The binder covers a surface of a bacterial MmcQ/YjbR family DNA-binding protein that is built mostly from loops, with aromatic side chains lying among lysines. The binder itself is an antibody Fv. Every structure described here is modelled, and every statement about binding is a prediction from those models, not a measurement.

Target sequence: MKKNDLIEYIRTNYGSAPDYPWIKYPDYAVFRHRGNAKWFAIIMSVSADKIGAGDAEKVVDIVNVKAAPEMVGSLRLKDGIYPAYHMNKEHWVTIILDAEFSSEELKSLIDDSYRLTW

Starting Fv: VH: EVQLVQSGAEVKKPGESLKISCKGSGYTNTLPVVGWVRQMPGKGLEWMGDINLEDGRITYSEKFKVQVTISADKSISTAYLQWSSLKASDTAMYYCARTTVRLTDDDDEYAEYWGQGTLVTVSS VL: DIVMTQTPLSLSVTPGQPASISCRSSQSLVYSNGIIWLHWYLQKPGQSPQLLIYKLSNRASGVPDRFSGSGSGTDFTLKISRVEAEDVGVYYCSQETQGSTTFGQGTKVEIK

Folding the sequences together gives this model.
């Protein structure tokens, strides 16, 4: 699932519009619960080497999501899931946004994050 | 520990070129933006521009965008400030500053580190 | 550009007394999500500037709690509840609300 498709999916399925809180990173989007304002997804564009997904010259889109602490270790063994970039690595994982990562699995992980942050 | 080490003082003549550097150490890159600030003798601080070391995006102050070039070599964690033709009015202290932002569950943590400054003197 | 105006430009304080520095912006510093991108810096004699307060009221790491920032919209204040000798220097407010940064003129604080 591509970055823009994910933004629209979250908007329509969770009623959450993207917030852009960092002036120096205008493309970094945060998605919050309406009720408690907690973050459940953060979309970034980063150099692939920062997450161990390739060379420094390649820019990849990612999403950070919260995961159950007992599941974080097993999730990171899966292709396309990495230790959280910038977030608490015990509670978050990074998922690559490319054509190869399963859209159904991505949607499931977003839903888990949404429930964990309720 | 994050440290910023700037290149040494420069004495130049009007019309000469100059490139000064700001090298960072500390291997944790958390939203790495490096800014350049001018301080003319006896005057206040003026922001010149900044560069995002992750994607190479550069933002210039309107005042400085035609006067200087900001660049970086991220393989050596170094940002640069460059003049093609110095003027006597470029005599000043030049600081680099690095902003780091660490994300937590519902907020961000903000830190800022400054280099020691590079004195540039331009005189006939 | 957003113009930042500091008052006073110079301040002489008896040790142990409070100090207050005002900063006014030519337009609102409130970002779309309510964050106010107003910062305060101290430049001690012969030193590089250092961050004191970021995003209106947050103290930077290692900054004593005698420093506090407050304000709204276009009017901002840095307070030092009890000035100490180590607080001598020039204080600057700054903003980065539209992706570019501007500084106030500076306020020189001296011990009387």
């Amino acid at each position: 699932m591509k970055k823009n498709d994910l933004i629209e999916y979250i908007r329509t399925n969770y009623g959450s519009a993207p917030d852009y809180p960092w002036i120096k990173y205008p493309d970094y989007a945060v998605f919050r619960h309406r009720g408690n304002a907690k973050w459940f997804a953060i979309i970034m564009s980063v150099s692939a080497d920062k997450i161990g997904a390739g060379d420094a010259e390649k820019v990849v889109d990612i999403v950070n999501v919260k995961a159950a602490p007992e599941m974080v270790g097993s999730l990171r063994l899966k292709d396309g899931i990495y230790p959280a970039y910038h977030m608490n690595k015990e509670h978050w994982v990074t998922i690559i946004l490319d054509a190869e990562f399963s859209s159904e699995e991505l949607k499931s992980l977003i839903d888990d994050s949404y429930r964990l942050t309720w | 520990e994050v440290q910023l080490v700037q290149s040494g003082a420069e004495v130049k003549k009007p019309g000469e070129s100059l490139k000064i550097s700001c090298k960072g150490s500390g291997y944790t890159n958390t939203l790495p933006v490096v800014g350049w600030v001018r301080q003319m003798p006896g005057k206040g601080l003026e922001w010149m521009g900044d560069i995002n070391l992750e994607d190479g995006r550069i933002t210039y102050s309107e005042k400085f965008k035609v006067q200087v070039t900001i660049s970086a070599d991220k393989s050596i964690s170094t940002a640069y400030l460059q003049w093609s033709s110095l003027k006597a009015s470029d005599t000043a202290m030049y600081y680099c500053a690095r902003t780091t932002v660490r994300l937590t569950d519902d907020d961000d943590e903000y830190a800022e580190y400054w280099g020691q400054g590079t004195l540039v003197t331009v005189s006939s | 550009d957003i113009v930042m105006t500091q008052t006073p430009l110079s301040l002489s304080v008896t040790p142990g007394q409070p100090a207050s520095i005002s900063c006014r912006s030519s337009q609102s510093l409130v970002y779309s999500n309510g964050i106010i991108w107003l910062h305060w810096y101290l430049q001690k004699p012969g030193q590089s500037p250092q961050l004191l307060i970021y995003k209106l009221s947050n103290r930077a790491s290692g900054v004593p709690d005698r420093f506090s920032g407050s304000g709204s919209g276009t009017d901002f204040t840095l307070k030092i509840s009890r000035v100490e000798a180590e607080d001598v220097g020039v204080y600057y407010c700054s903003q980065e609300t539209q992706g570019s940064t501007t500084f106030g003129q500076g306020t020189k604080v001296e011990i009387k």

Numbering is sequential along each chain. Binder residues are marked heavy or light, and unmarked residues belong to the target. At the start, heavy L103 in CDR-H3 lies against W22, W39, H86 and M87, while heavy L31 in CDR-H1 meets Y25, Y28 and H86. Heavy D50 forms a salt bridge with K24, and light Y31 and light W37 cover I23. Each mutant is built on, and compared with, the best design so far, called the parent.

Predicted engagement of the target wanes sharply with heavy N29M+V101I+L103Q+D106E. The mutant cannot be placed reliably, so its contacts are unknown. Heavy L103Q puts a polar amide where leucine lay among rings and a methionine, a plausible cost, although the other replacements may contribute.

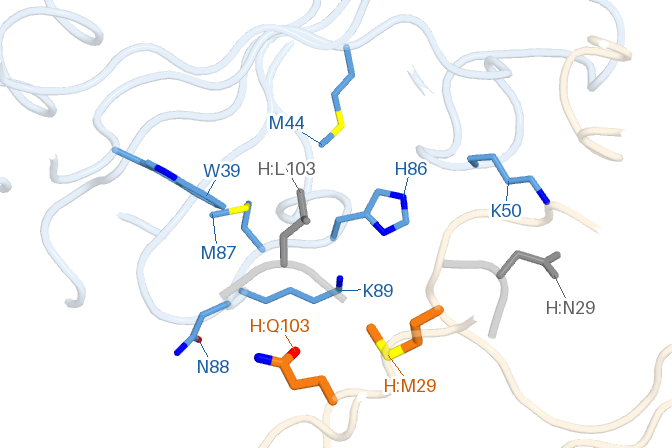
Heavy L103Q and heavy N29M laid onto the parent's pose near W39, H86 and M87, with old side chains gray, new ones orange and target residues blue. These views use one predicted model apiece and draw its polar contacts as dashes; the text counts only contacts that most of the models share.

The computed binding verdict on heavy L103K + light I35E+E96D is much worse. Again no dependable pose emerges. Both light positions only graze the target in the parent, so suspicion falls on the lysine, whose charge would be costly to bury in a largely nonpolar site.

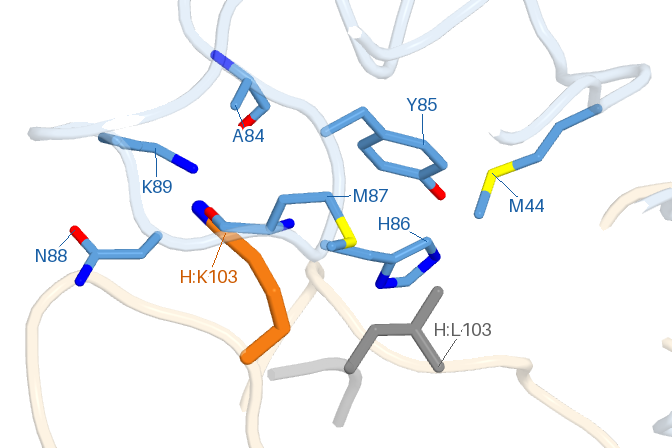
Heavy L103K laid onto the parent's pose near M44, H86 and M87.

As far as predicted binding goes, heavy E54Q + light G99I is strongly detrimental. In the parent, heavy E54 hydrogen-bonds to Y85 and light G99 makes a backbone hydrogen bond to K24; the mutant's placement is uncertain. Glutamine is a weaker acceptor than glutamate, and isoleucine is bulkier and less flexible than glycine, so either could be responsible.

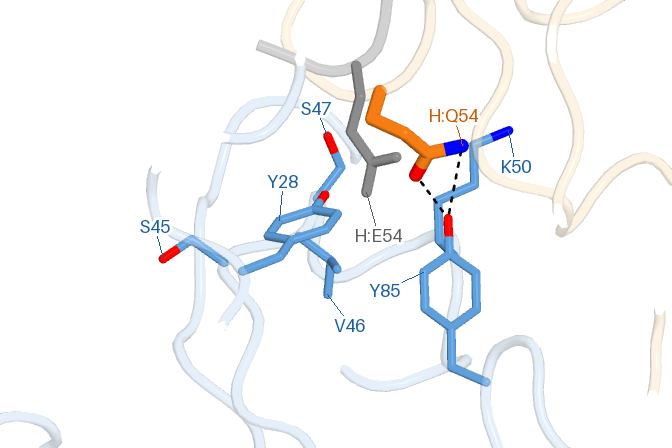
Heavy E54Q beside Y28, K50 and Y85.

Modelled engagement persists essentially unchanged with heavy L103M+D107S+E112I, and the parent stays. Methionine keeps the leucine's partners and also reaches M44, suggesting that this site accepts another flexible hydrophobic side chain. Heavy position 107 still only brushes W39, and heavy position 112 has no lasting contact before or after.

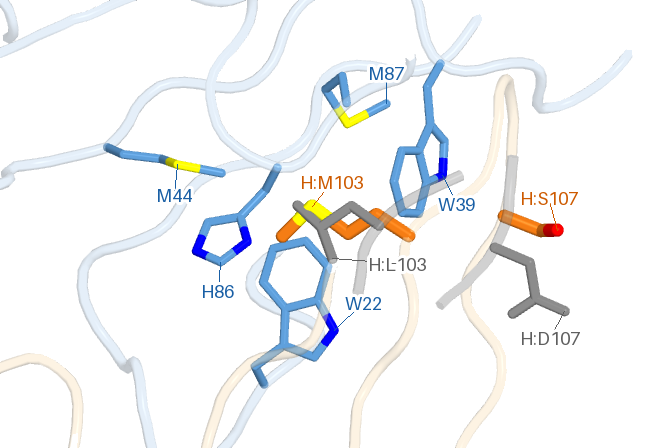
Heavy L103M+D107S with W22, W39, M44, H86 and M87.

For heavy T30V+T99S+D107S, the predicted verdict is improved binding, and this mutant becomes the parent. Valine touches H86 more lightly than threonine did, and neither serine gains a contact. Elsewhere, heavy N52 acquires a hydrogen bond to Y25, while heavy V33 leaves that ring and heavy D105 loses its salt bridge with K66. These mixed changes do not clearly explain the gain.

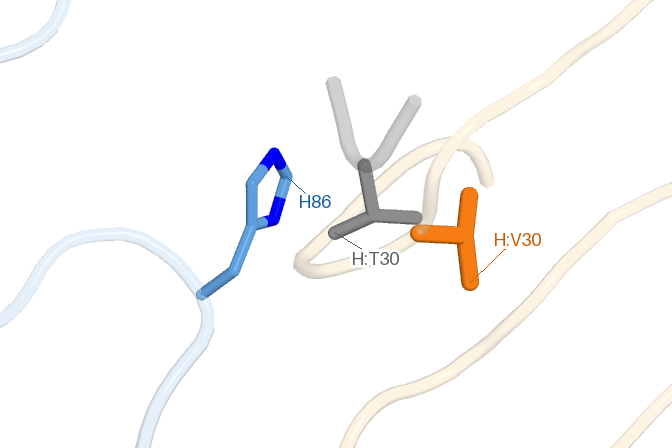
Heavy T30V beside H86.

Heavy V101Y+D106A+D108N is expected to be highly detrimental to binding. In the parent, heavy V101 and heavy D108 both rest on W22, the aspartate also hydrogen-bonding to it, and heavy D106 lies against K38. The mutant has no trustworthy pose. Tyrosine may crowd W22, and removing two acids may weaken attraction to a lysine-bearing surface.

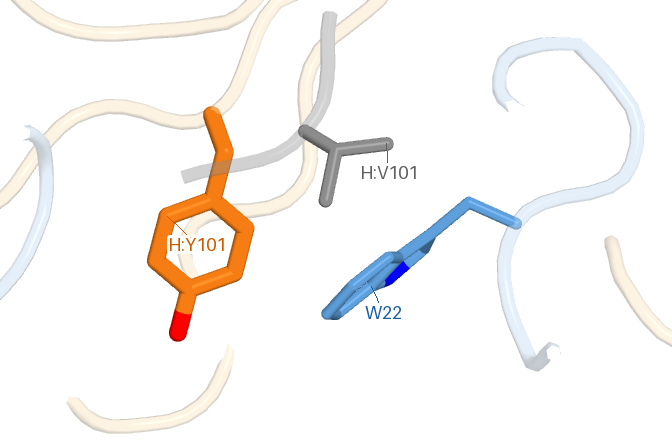
Heavy V101Y laid onto the parent's pose beside W22.

Predicted engagement intensifies with heavy P32A+T104S, and both replacements are carried forward. Alanine keeps the backbone hydrogen bond to Y25, and serine skims W39 and M87 as threonine did. Heavy R57 trades its contacts with P26 and D27 for a hydrogen bond to the K24 backbone, and heavy N52 loses its bond to Y25. The smaller residues may let the loops settle differently, but their own contacts offer no explanation.

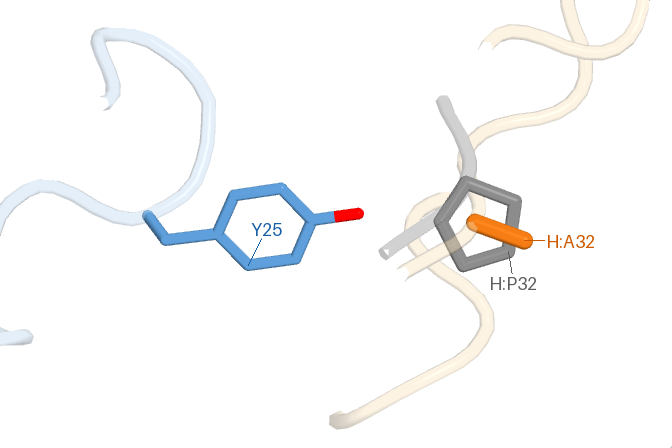
Heavy P32A beside Y25.

The modelled verdict on heavy D50G+N52D + light I35T is greatly worsened binding, with no reliable placement. Glycine removes the carboxylate that paired with K24. Aspartate at heavy position 52 cannot donate a hydrogen bond to the K24 backbone as asparagine can, and threonine offers P21 less nonpolar surface than light I35 did. A weakened hold on K24 is a likely cause, though not an isolated one.

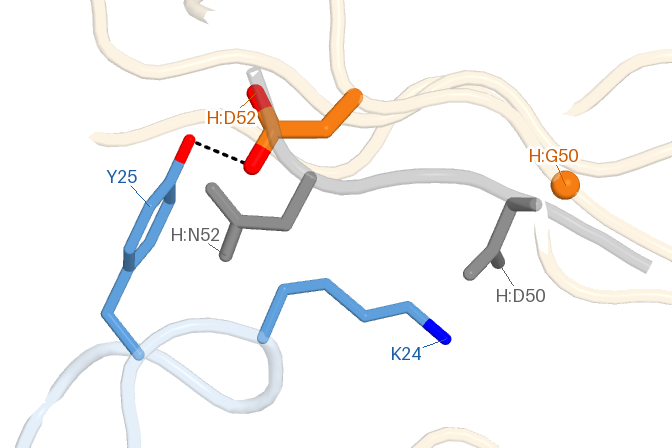
Heavy D50G+N52D with K24 and Y25.

For predicted binding, heavy L103N+D105E + light W37F is severely detrimental. The pose shifts, and asparagine retains only W39 among the leucine's partners. The glutamate loses the aspartate's hydrogen bond to W92 and merely grazes N36, while light F37 keeps I23 but exchanges W22 for P26. As with glutamine and lysine, the result suggests that polarity is unwelcome at heavy position 103.

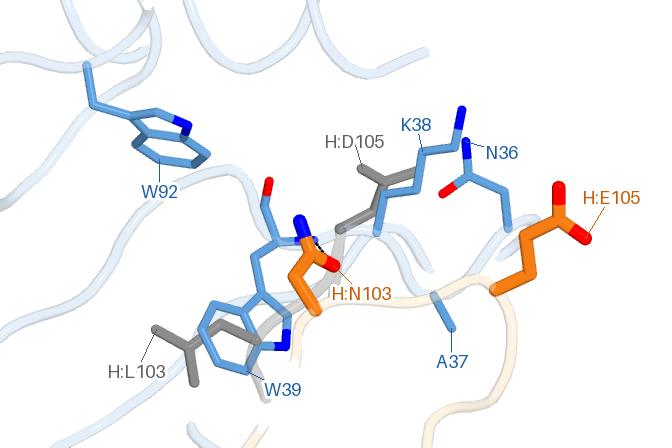
Heavy L103N+D105E near N36, W39 and W92, with the parent laid onto the new pose.

Computed engagement holds about level with heavy L53V+D105E+S107N + light G99A, so the parent is retained. The longer acid swaps a hydrogen bond to W92 for a salt bridge with K66, and the other heavy replacements remain peripheral. Light position 99 loses its backbone bond to K24, but light T97 supplies one and light E96 settles against that lysine. Gains and losses appear to cancel.

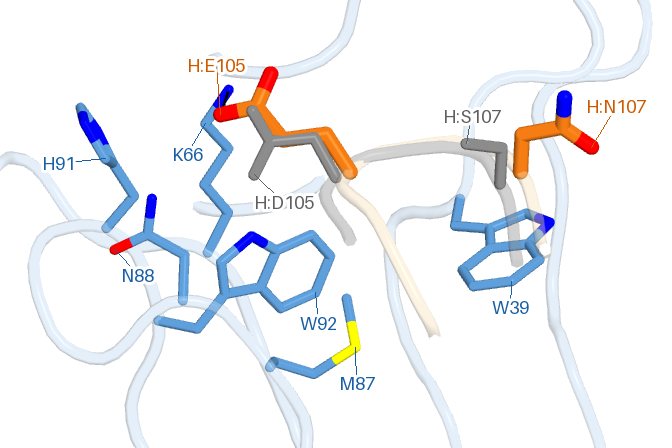
Heavy D105E+S107N with W39, K66 and W92.

The verdict on light L29P+G99D is a steep fall in predicted binding. Light L29 has no steady target contact in the parent, whereas light G99 bonds through its backbone to K24. Introducing proline and removing glycine both restrict backbone geometry and might disturb the light loops, but no dependable pose is available to show this.

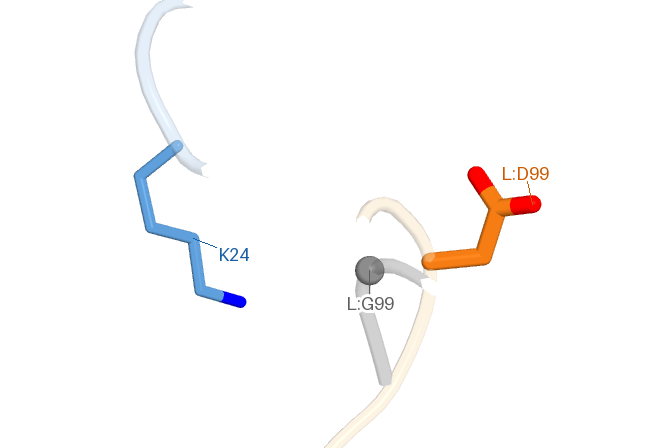
Light G99D laid onto the parent's pose beside K24.

As far as modelled binding goes, heavy V34D+A111S + light L29P+G99D is beneficial, and it becomes the parent. None of the four new residues holds a steady target contact. Light T97 takes over the backbone bond to K24 from light position 99, light E96 leans on that lysine, and heavy E54 gains a hydrogen bond to Y28, while heavy R57 releases the K24 backbone. The light pair alone fares badly on the same parent, so the heavy pair makes the difference in this background, presumably by altering how the loops are supported.

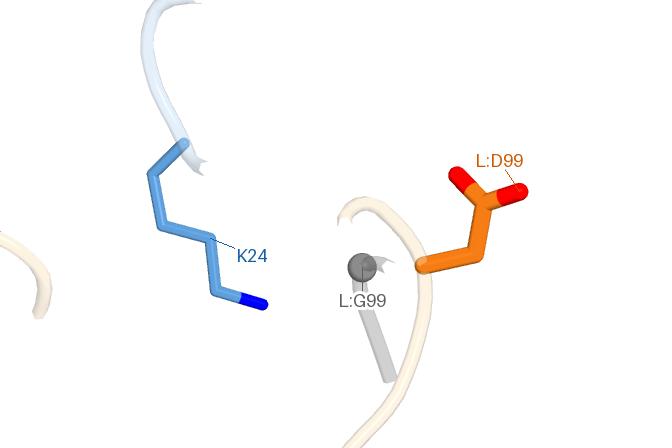
Light G99D beside K24.

Engagement is predicted to wane markedly with heavy V30T+N52V + light Q98Y. Valine at heavy position 52 touches K24 and Y25 but cannot reproduce the asparagine's hydrogen bond to the K24 backbone. Nearby, heavy E54 loses its bond to Y28 and its packing against Y25 and Y85. The new tyrosine adds contact with K24, and the threonine only brushes H86, so disruption of CDR-H2 seems the likeliest cause.

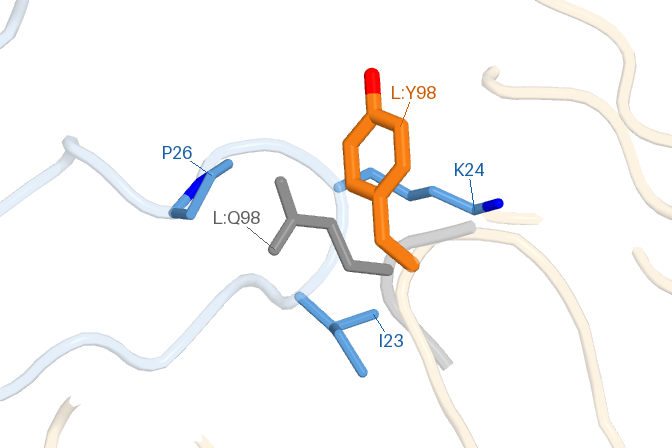
Light Q98Y with I23, K24 and P26.

With heavy N29D+V30T+S104T+S107D, the computed binding verdict is steady, and the parent stays. Heavy D29 turns glancing contacts into a hydrogen bond and packing with H86, plus a salt bridge with K89. The other three replacements restore starting residues at the rim. Either they offset a gain, or the new polar contacts only repay the cost of displacing water.

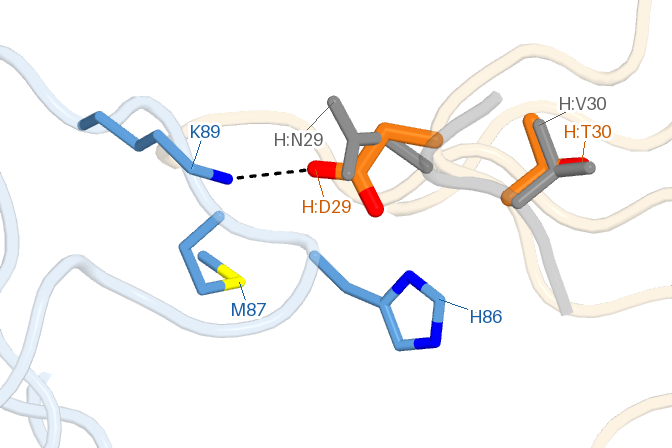
Heavy N29D+V30T with H86, M87 and K89.

In terms of expected binding, heavy E54M + light Y31I+N33L+W37R is very detrimental. Methionine keeps contact with Y25 but forfeits the glutamate's hydrogen bonds to Y28, Y85 and H86. Leucine likewise loses the bond from light N33 to D19. Light I31 and light R37 still meet I23, and the arginine bonds to the P21 backbone while giving up W22. The lost polar network probably matters, though two aromatic side chains disappear with it.

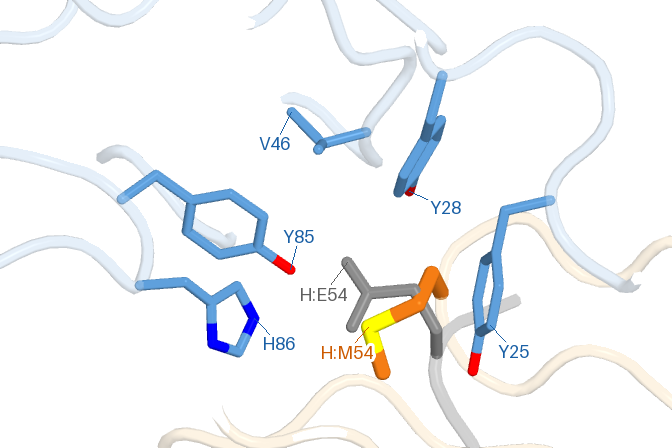
Heavy E54M among Y25, Y28, Y85 and H86.

Modelled engagement drops steeply with heavy L31Y+S104M+D105P, and no pose can be assigned with confidence. Tyrosine may be too large for the leucine's place among Y25, Y28 and H86. Proline removes the carboxylate that bonded to H91 and W92 and constrains CDR-H3, while methionine adds bulk where serine hardly met the target.

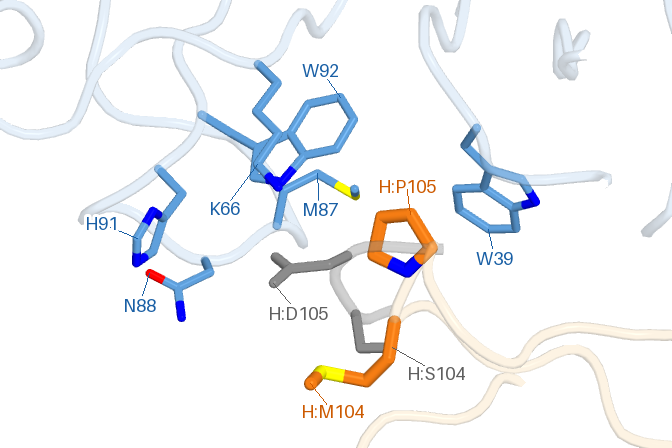
Heavy S104M+D105P laid onto the parent's pose near W39, H91 and W92.

The predicted verdict on heavy V33I+S104V+D106W + light Y31M is far weaker binding. The pose moves: heavy position 33 leaves K24, light position 31 leaves I23, and heavy position 104 loses its faint contacts. Tryptophan still lies against K38 but lacks the backbone bond that heavy D106 made to W39. Heavy E54 also loses its bonds to Y28 and Y85, suggesting that added bulk displaces the Fv well beyond the altered sites.

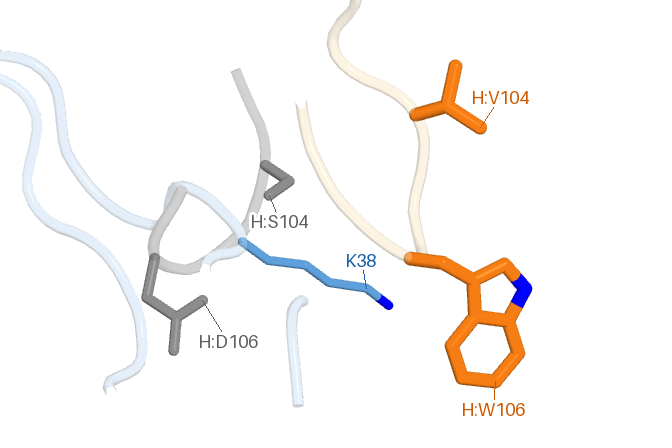
Heavy S104V+D106W near K38, with the parent laid onto the new pose.

The best design overall is therefore heavy T30V+P32A+V34D+T99S+T104S+D107S+A111S + light L29P+G99D. It is predicted to bind far better than the starting Fv, and its interface is modelled with confidence.

Final Fv: VH: EVQLVQSGAEVKKPGESLKISCKGSGYTNVLAVDGWVRQMPGKGLEWMGDINLEDGRITYSEKFKVQVTISADKSISTAYLQWSSLKASDTAMYYCARSTVRLSDDSDEYSEYWGQGTLVTVSS VL: DIVMTQTPLSLSVTPGQPASISCRSSQSPVYSNGIIWLHWYLQKPGQSPQLLIYKLSNRASGVPDRFSGSGSGTDFTLKISRVEAEDVGVYYCSQETQDSTTFGQGTKVEIK

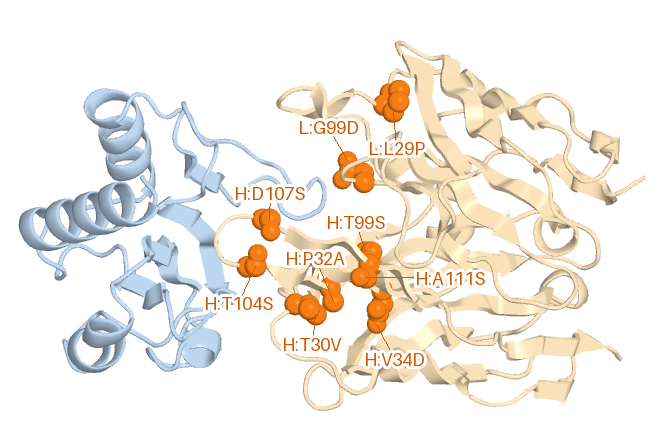
The final complex, with the target pale blue, the binder pale orange and side chains that differ from the start as orange spheres.

The predictions favor a binder that meets this target's aromatic residues with moderately sized hydrophobic side chains: leucine or methionine at heavy position 103 against W22, W39, H86 and M87, heavy L31 among Y25, Y28 and H86, and heavy V101 on W22. Light Y31, light I35 and light W37 extend this cover over P21 to I23. K24 is best surrounded, with heavy D50 pairing with its charge and heavy N52, light T97 and light Q98 supplying hydrogen bonds that involve the backbone. Acids are also favored at heavy position 54, facing Y28, Y85 and H86, and at heavy positions 105, 106 and 108, the first of which can accept glutamate.

The models disfavor polar residues at heavy position 103, large rings at heavy positions 31, 101 and 106, and loss of the polar groups at heavy positions 50, 52 and 54, although each inference rests on mutants with several replacements. The predicted gains come from combinations of replacements at the rim or away from the target, which leave the central side chains intact. Such replacements are best judged together, since the same light-chain pair appears in both a large predicted loss and a gain.